# Shaping a minibinder against an AraC family regulator

The target, an AraC family transcriptional regulator from Cohnella rhizosphaerae (possibly a single domain): MLSYVHEHYRNEISLYDLADYLNLSRNYVSTLFKNAVGRNFKDYVGEYRFRQACALIQDNPDLKLKEVADQVGCNTEILTRLFTRHAGMLPSDYQQMCKKKEKADD

The starting binder, 70 residues long: NSEMEKAAISFIKFLISQLPEMSEEERRPLKKFLRILIKRLIKVVKEQHGSESDIETLRSLLEEVNRQEN

The predicted pose of the binder on its target:
Amino acid sequence: MLSYVHEHYRNEISLYDLADYLNLSRNYVSTLFKNAVGRNFKDYVGEYRFRQACALIQDNPDLKLKEVADQVGCNTEILTRLFTRHAGMLPSDYQQMCKKKEKADD
Amino acid sequence: NSEMEKAAISFIKFLISQLPEMSEEERRPLKKFLRILIKRLIKVVKEQHGSESDIETLRSLLEEVNRQEN
């Protein structure tokens, strides 16, 4: 079940797209989610995406950052903000650190 | 249409999976949210002549949410 949620999470629609599909107000659905979960949707999803992006880069340091963003369901602009917010560095800096560790000889 | 239908179901399943990790005070409003979404989604899928399998899945999920005491 976690792998099923993880798989569909990468292809996740925005909360606004869901509200539109259901013919409900975007504000209504956003407020309802925040009241139920205790955090707004963007923050909830962003933390999850960040953790997935870190794992992808660690496992595949040569993967293009556009591809990392695509696999976690965002674009490179959002990916940059996730890494700045949660790691205090650019995703390219994080990626280079992963490459340097692999390339560093004894 | 079909992608949105499955994405909406996946979102509902994700939220249901969060229920066991919540306190009772947190579960109650989330269950209300889920009931609203599931009922609305069933209506929308029926109106668009969507998948009978997805409607059946949604009914099962609604029963799971309602199965709690009360």

The target site is mostly helical. It mixes aromatic residues (Y4, Y21, F33, F41, Y44, Y48) with aliphatic ones (I13, L18, L22, L32, A36, V37) and polar ones such as E7 and D17.

Every structure and effect here comes from computation, with no binding measured. Substitutions are always in the binder, and each variant is built on and compared with the template, the best design so far. The first template is the starting binder, which the model cannot place confidently on the target.

## 1. M4L/E26F

Is M4L/E26F predicted to be a step backward? No, more like standing still. The binder's first helix trades one hydrophobic side chain for another, and its second replaces an acid with an aromatic ring. Neither design docks reliably, so the template stays.

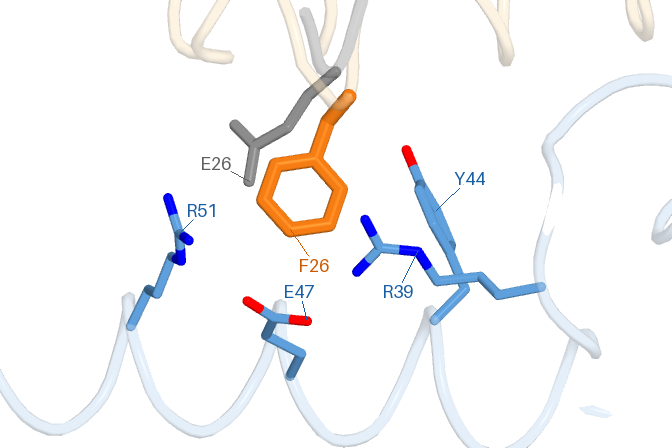
E26F near target Y44, E47 and R51, with the old binder laid onto the new pose (old side chain gray, new orange, target blue). Dashes in these pictures mark polar contacts in a single prediction; a bond that most other predictions lack is treated as absent in the text.

## 2. K13H/F14M/F33V

Is K13H/F14M/F33V a favourable change for predicted binding? It is neutral. The binder gives up a lysine and a phenylalanine in its first helix and a phenylalanine in its second. Placement remains uncertain, so this says little about what those rings might contribute.

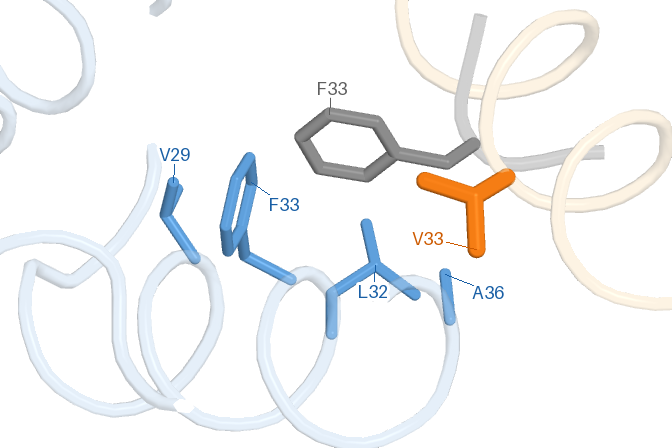
F33V beside target V29, L32, F33 and A36.

## 3. F14I/F33W/V44A

Would swapping the template for F14I/F33W/V44A improve predicted binding? No, it is a setback. Binder positions 14 and 44 shrink while 33 grows. With no dependable pose before or after, contacts cannot explain the decline.

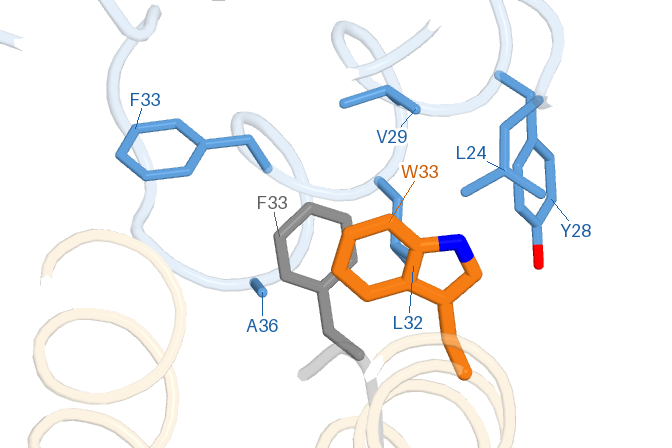
F33W near target Y28, V29, L32 and F33.

## 4. M4I/P29A

Can I order M4I/P29A without expecting to lose binding? Yes, the prediction holds steady. Alanine generally suits a helix better than proline, but that change in the binder's second helix, together with a branched residue in the first, still yields no settled pose.

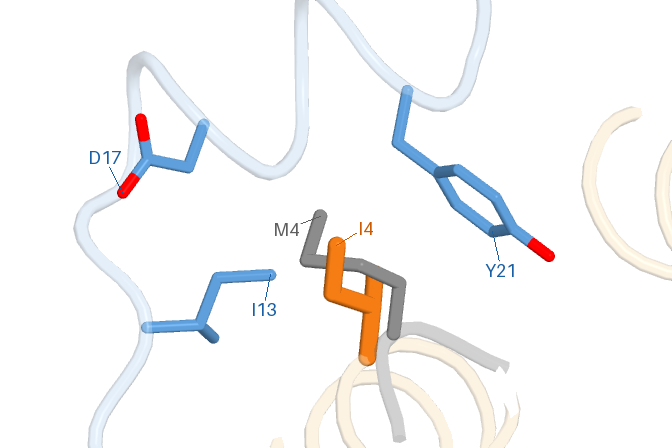
M4I beside target I13, D17 and Y21.

## 5. E5L/L41Y

Would E5L/L41Y be a step backward? Yes, predicted binding worsens. The binder's first helix loses a charge and its second gains a bulky ring. Docking stays unresolved, leaving the cause unclear, and the starting sequence remains the template.

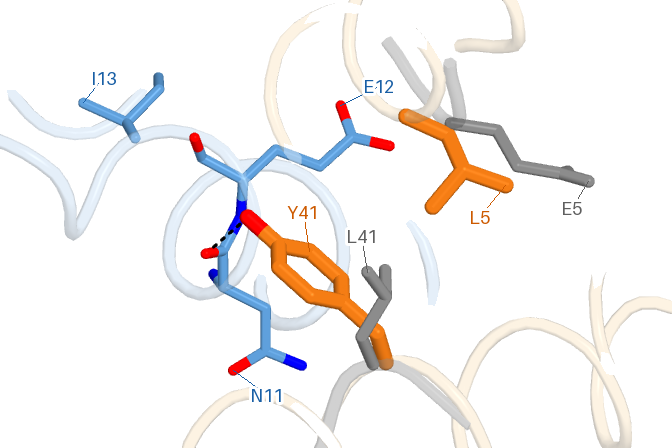
L41Y and E5L with target N11, E12 and I13, the old binder laid onto the new pose.

## 6. A7F/M22F

Does the model regard A7F/M22F as favourable? Yes, and this variant becomes the template. A confident pose appears, in which binder F7, on the first helix, rests against target I13 and L18, while binder F22, in the loop between the helices, meets target V37. Covering these nonpolar side chains may help fix the orientation, although neither ring is tested alone.

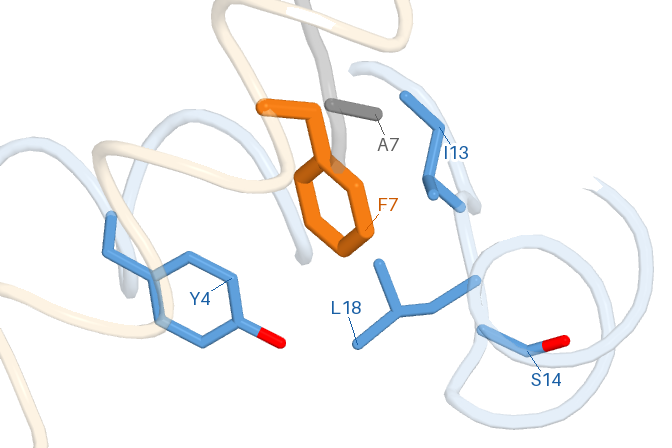
A7F among target Y4, I13, S14 and L18.

## 7. M4L/F14V/L15V

Would replacing the template with M4L/F14V/L15V improve the prediction? No, it is a large setback, and the pose dissolves. In the template, binder M4 lies against target D17 and Y21, binder F14 nestles among target Y4, V5, Y44 and Y48, and binder L15 grazes target F33. Valine cannot match a phenyl ring's reach into that aromatic cluster, so F14V is a plausible cause, though not an isolated one.

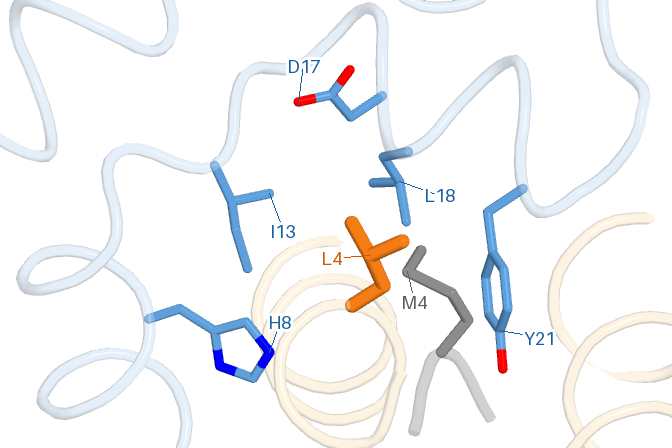
M4L near target I13, D17, L18 and Y21.

## 8. R40Q/L41W

Can I order R40Q/L41W without worrying? No, binding is predicted to drop, and the placement becomes unreliable. In the template's second helix, R40 hydrogen-bonds to the backbone of target L22 and leans on target L22 and L24, while binder L41 covers target Y21 and L22. Glutamine may be too short to keep that bond, and tryptophan may crowd the patch.

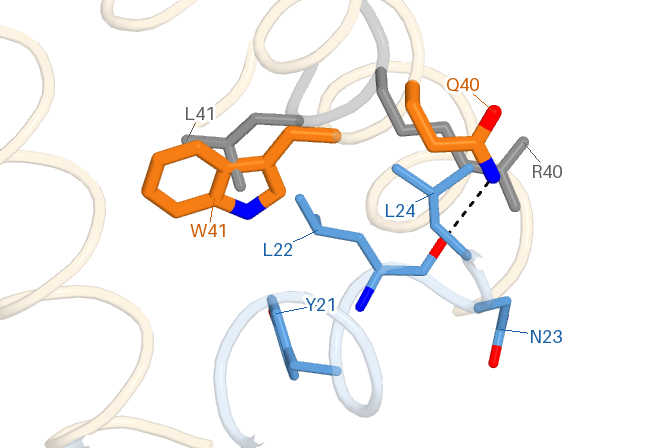
R40Q and L41W beside target Y21, L22, N23 and L24.

## 9. S17M/P29W

Is S17M/P29W a step backward in the model? Yes, predicted binding weakens and the binder no longer docks clearly. Binder S17 has no lasting target contact in the template, whereas binder P29 sits against target A36. Tryptophan may be too bulky there, though an effect of the methionine cannot be excluded.

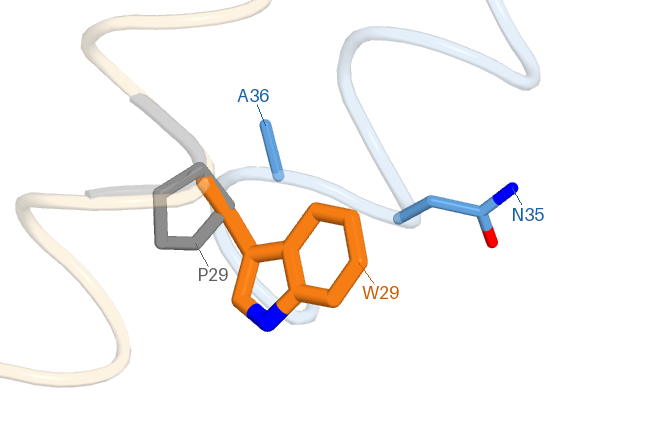
P29W next to target N35 and A36.

## 10. S10R/L41I

Is S10R/L41I expected to favour binding? It neither helps nor harms. Binder position 10 loses its contact with target Y4, and isoleucine at 41 keeps target L22 but releases Y21. Binder Q18 newly meets target Y44, which may compensate. The template is unchanged.

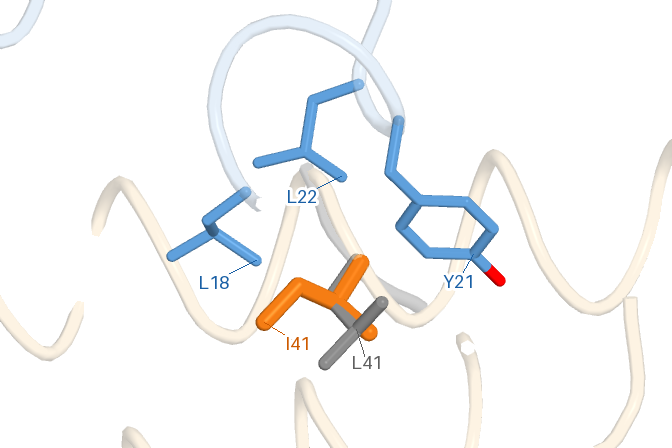
L41I beside target L18, Y21 and L22.

## 11. E5F/F33P/L41R

Would E5F/F33P/L41R improve on the template? No, predicted binding falls sharply and no trustworthy pose survives. Template E5 only brushes target Y21, but binder F33 presses on target L32 and F33, and binder L41 on target Y21 and L22. Proline removes a ring and can disrupt the second helix, while arginine brings charge to a hydrophobic patch. Either could account for the loss.

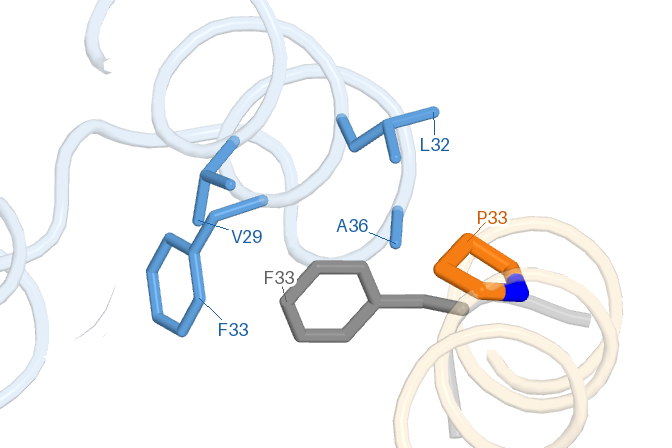
F33P near target V29, L32, F33 and A36, with the variant laid onto the template's pose.

## 12. N1S/E26N

Can I order N1S/E26N without expecting weaker binding? Yes, binding is predicted to improve, and both substitutions enter the template. The binder's first residue loses a faint contact with target Y21, and position 26 still just skims target A36. These contacts do not explain the gain, but a new hydrogen bond from binder Q48 to target Y21 may contribute.

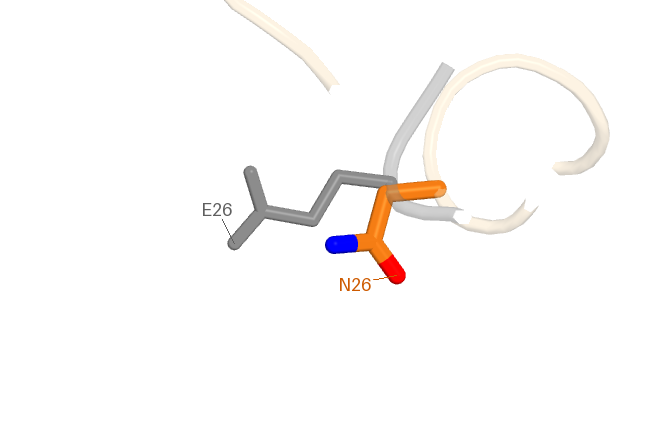
E26N, with no target residue close enough to be drawn.

## 13. L30F/L41V/V44A

Would L30F/L41V/V44A set this binder back? Yes, the prediction worsens. Along the binder's second helix, position 30 shifts from target A36 to V37, position 41 loses target Y21, and position 44 loses target L22.

Binder F7 moves from target I13 to S14, and binder L37 gains target L18, but binder F11 and F14 lose target F33 and Y44, respectively. Enlarging one part of the helix while trimming another may unsettle the whole fit.

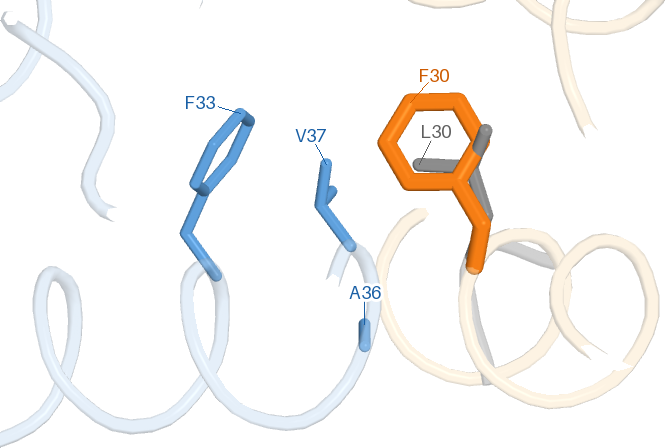
L30F beside target F33, A36 and V37.

## 14. E3R/F7A/F11L

Is E3R/F7A/F11L favourable for computed binding? Yes, and it becomes the template. Binder position 3 stays clear of the target, and alanine at 7 still reaches target I13. Leucine at 11 keeps target Y4, L18 and F41 but gives up L15 and F33, while binder L30 loses target A36.

Smaller side chains may let the first helix seat more comfortably, although the charge reversal could also matter. The ring added at binder position 7 in variant 6 is evidently dispensable here.

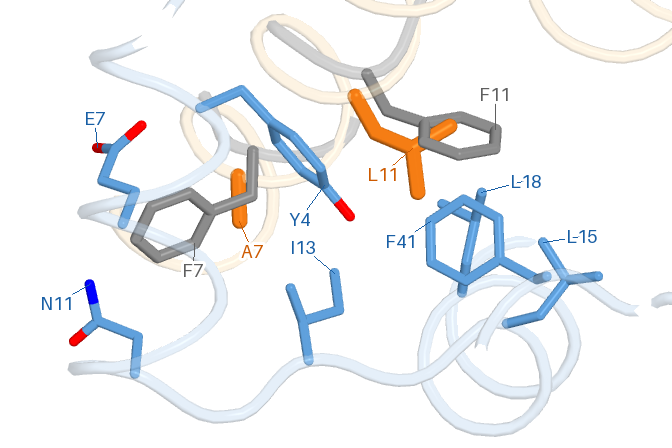
F11L and F7A among target Y4, I13, L15, L18 and F41.

## 15. E5D/P29G

Would exchanging the template for E5D/P29G improve predicted binding? No, it is a lateral move, and the template stays. Binder D5 turns a glancing contact with target Y21 into a hydrogen bond, the backbone of binder S1 also bonds to that tyrosine, and binder F14 gains target Y9. Glycine at 29, however, hardly reaches target A36 and tends to loosen helices, perhaps cancelling those gains.

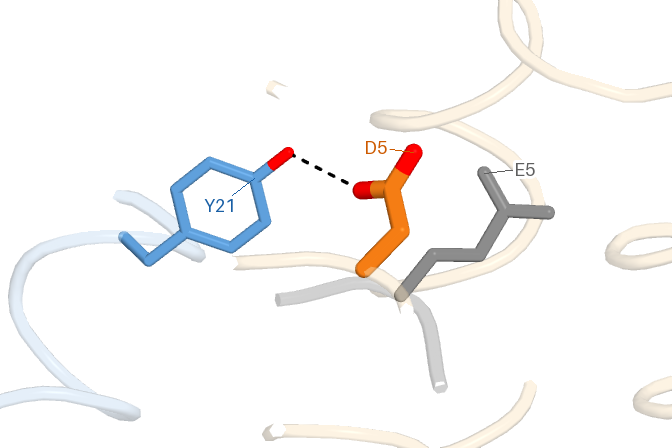
E5D beside target Y21.

## 16. M4V/A7I

Can I order M4V/A7I without concern? No, binding is expected to drop. Binder V4 keeps target Y21 but loses D17, while binder I7 adds target Y4 and E7 to its contact with I13. Binder E5 settles against target Y21, yet binder L11 loses target L18 and binder Q18 loses target Y44. The branched residues may displace the first helix, gaining local contacts at the expense of those farther along.

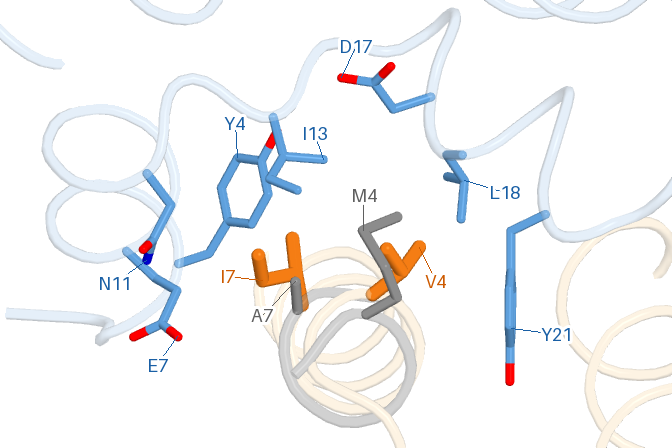
M4V and A7I near target Y4, E7, I13, D17 and Y21.

## 17. A7S/L30H/L37Y

Would A7S/L30H/L37Y be a step backward? Yes, a large one in the prediction, with the pose no longer defined. Template A7 touches target I13, while binder L30 lightly contacts target A36 and V37, and binder L37 skims target L18 and L22. All the replacements bring polar groups to nonpolar surfaces, and the rings add bulk. Even light contacts may leave little room for such changes.

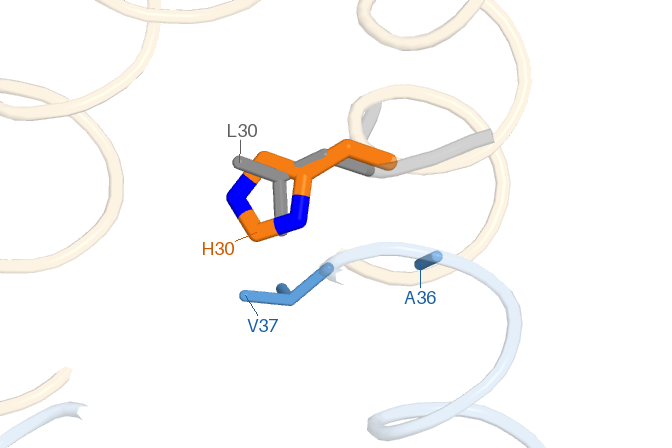
L30H near target A36 and V37, with the variant laid onto the template's pose.

## 18. E5N/P29L/E47A

Is E5N/P29L/E47A predicted to be favourable? Yes, and all three substitutions join the template. Binder N5 both hydrogen-bonds to target Y21 and lies against it, where glutamate only brushed past, and the backbone of binder S1 bonds to it too. Binder L29 retains target A36, binder L30 regains it, and position 47 stays off the interface.

Variant 15 makes similar hydrogen bonds without a gain. The difference may lie in leucine's better packing and helix stability, or in the removal of negative charge.

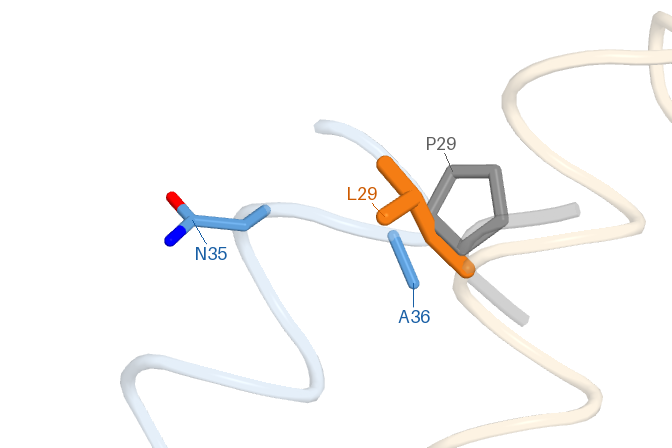
P29L next to target N35 and A36.

## 19. A7E/L41A

Would swapping the template for A7E/L41A improve predicted binding? No, the two are about level. Binder E7 still touches target I13, while binder A41 loses target Y21 and only grazes L22. Binder N5 stops packing against target Y21, and binder S10 loses target Y4 and its hydrogen bond to target E7. The contacts do not explain why these losses cost so little, and the template stays.

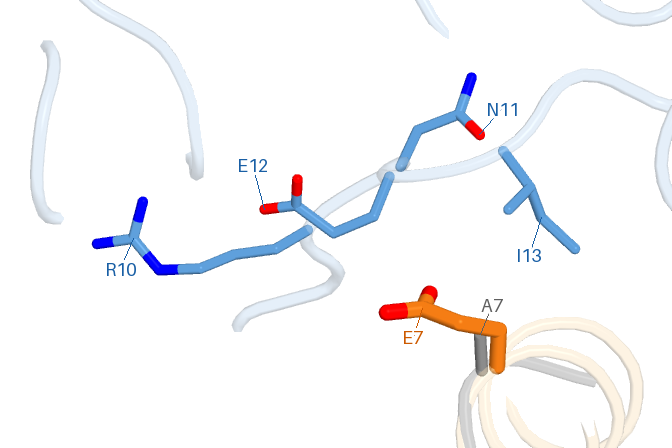
A7E near target R10, N11, E12 and I13.

## What the target wants

The best design is variant 18, which has a confidently modelled interface and is predicted to bind far better than the start. It carries N1S/E3R/E5N/F11L/M22F/E26N/P29L/E47A.

Its sequence: SSRMNKAAISLIKFLISQLPEFSEENRRLLKKFLRILIKRLIKVVKAQHGSESDIETLRSLLEEVNRQEN

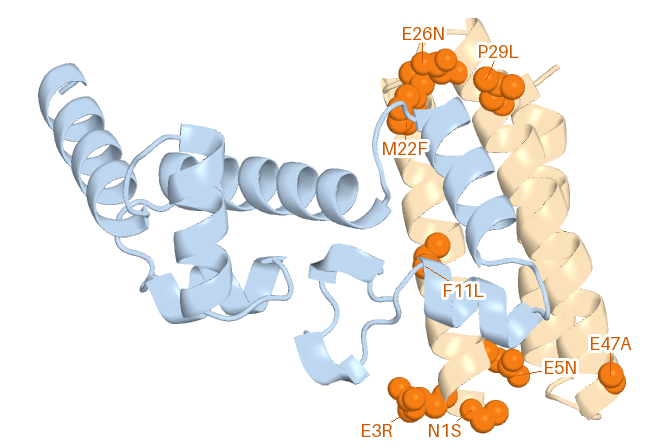
The final complex, with the target pale blue, the binder pale orange and side chains that differ from the start as orange spheres.

The predictions favour a hydrophobic face spanning both binder helices, though grouped substitutions leave individual contributions uncertain. On the first helix, that means M4 against target I13 and Y21, a compact A7 beside target I13, L11 against target Y4, I13, L18 and F41, and an aromatic F14 among target Y4, V5, Y44 and Y48. The binder's loop adds F22 against target V37 and Y44.

On the second helix, binder L29 and L30 cover target A36, and binder F33 meets target V29, L32 and F33. Aliphatic residues at binder 37, 41 and 44 cover target L18, Y21 and L22, with position 41 tolerating isoleucine or alanine.

Polar groups complete the modelled interface: binder S1, N5 and Q48 hydrogen-bond to target Y21, binder S10 to target E7, binder Q18 to target Y44, and binder R40 to the backbone of target L22.

The predictions argue against combinations that shrink binder F14, replace R40, put proline at 33, or introduce rings at 29, 30, 37 or 41. They favour side chains that fit together over those that simply add contacts.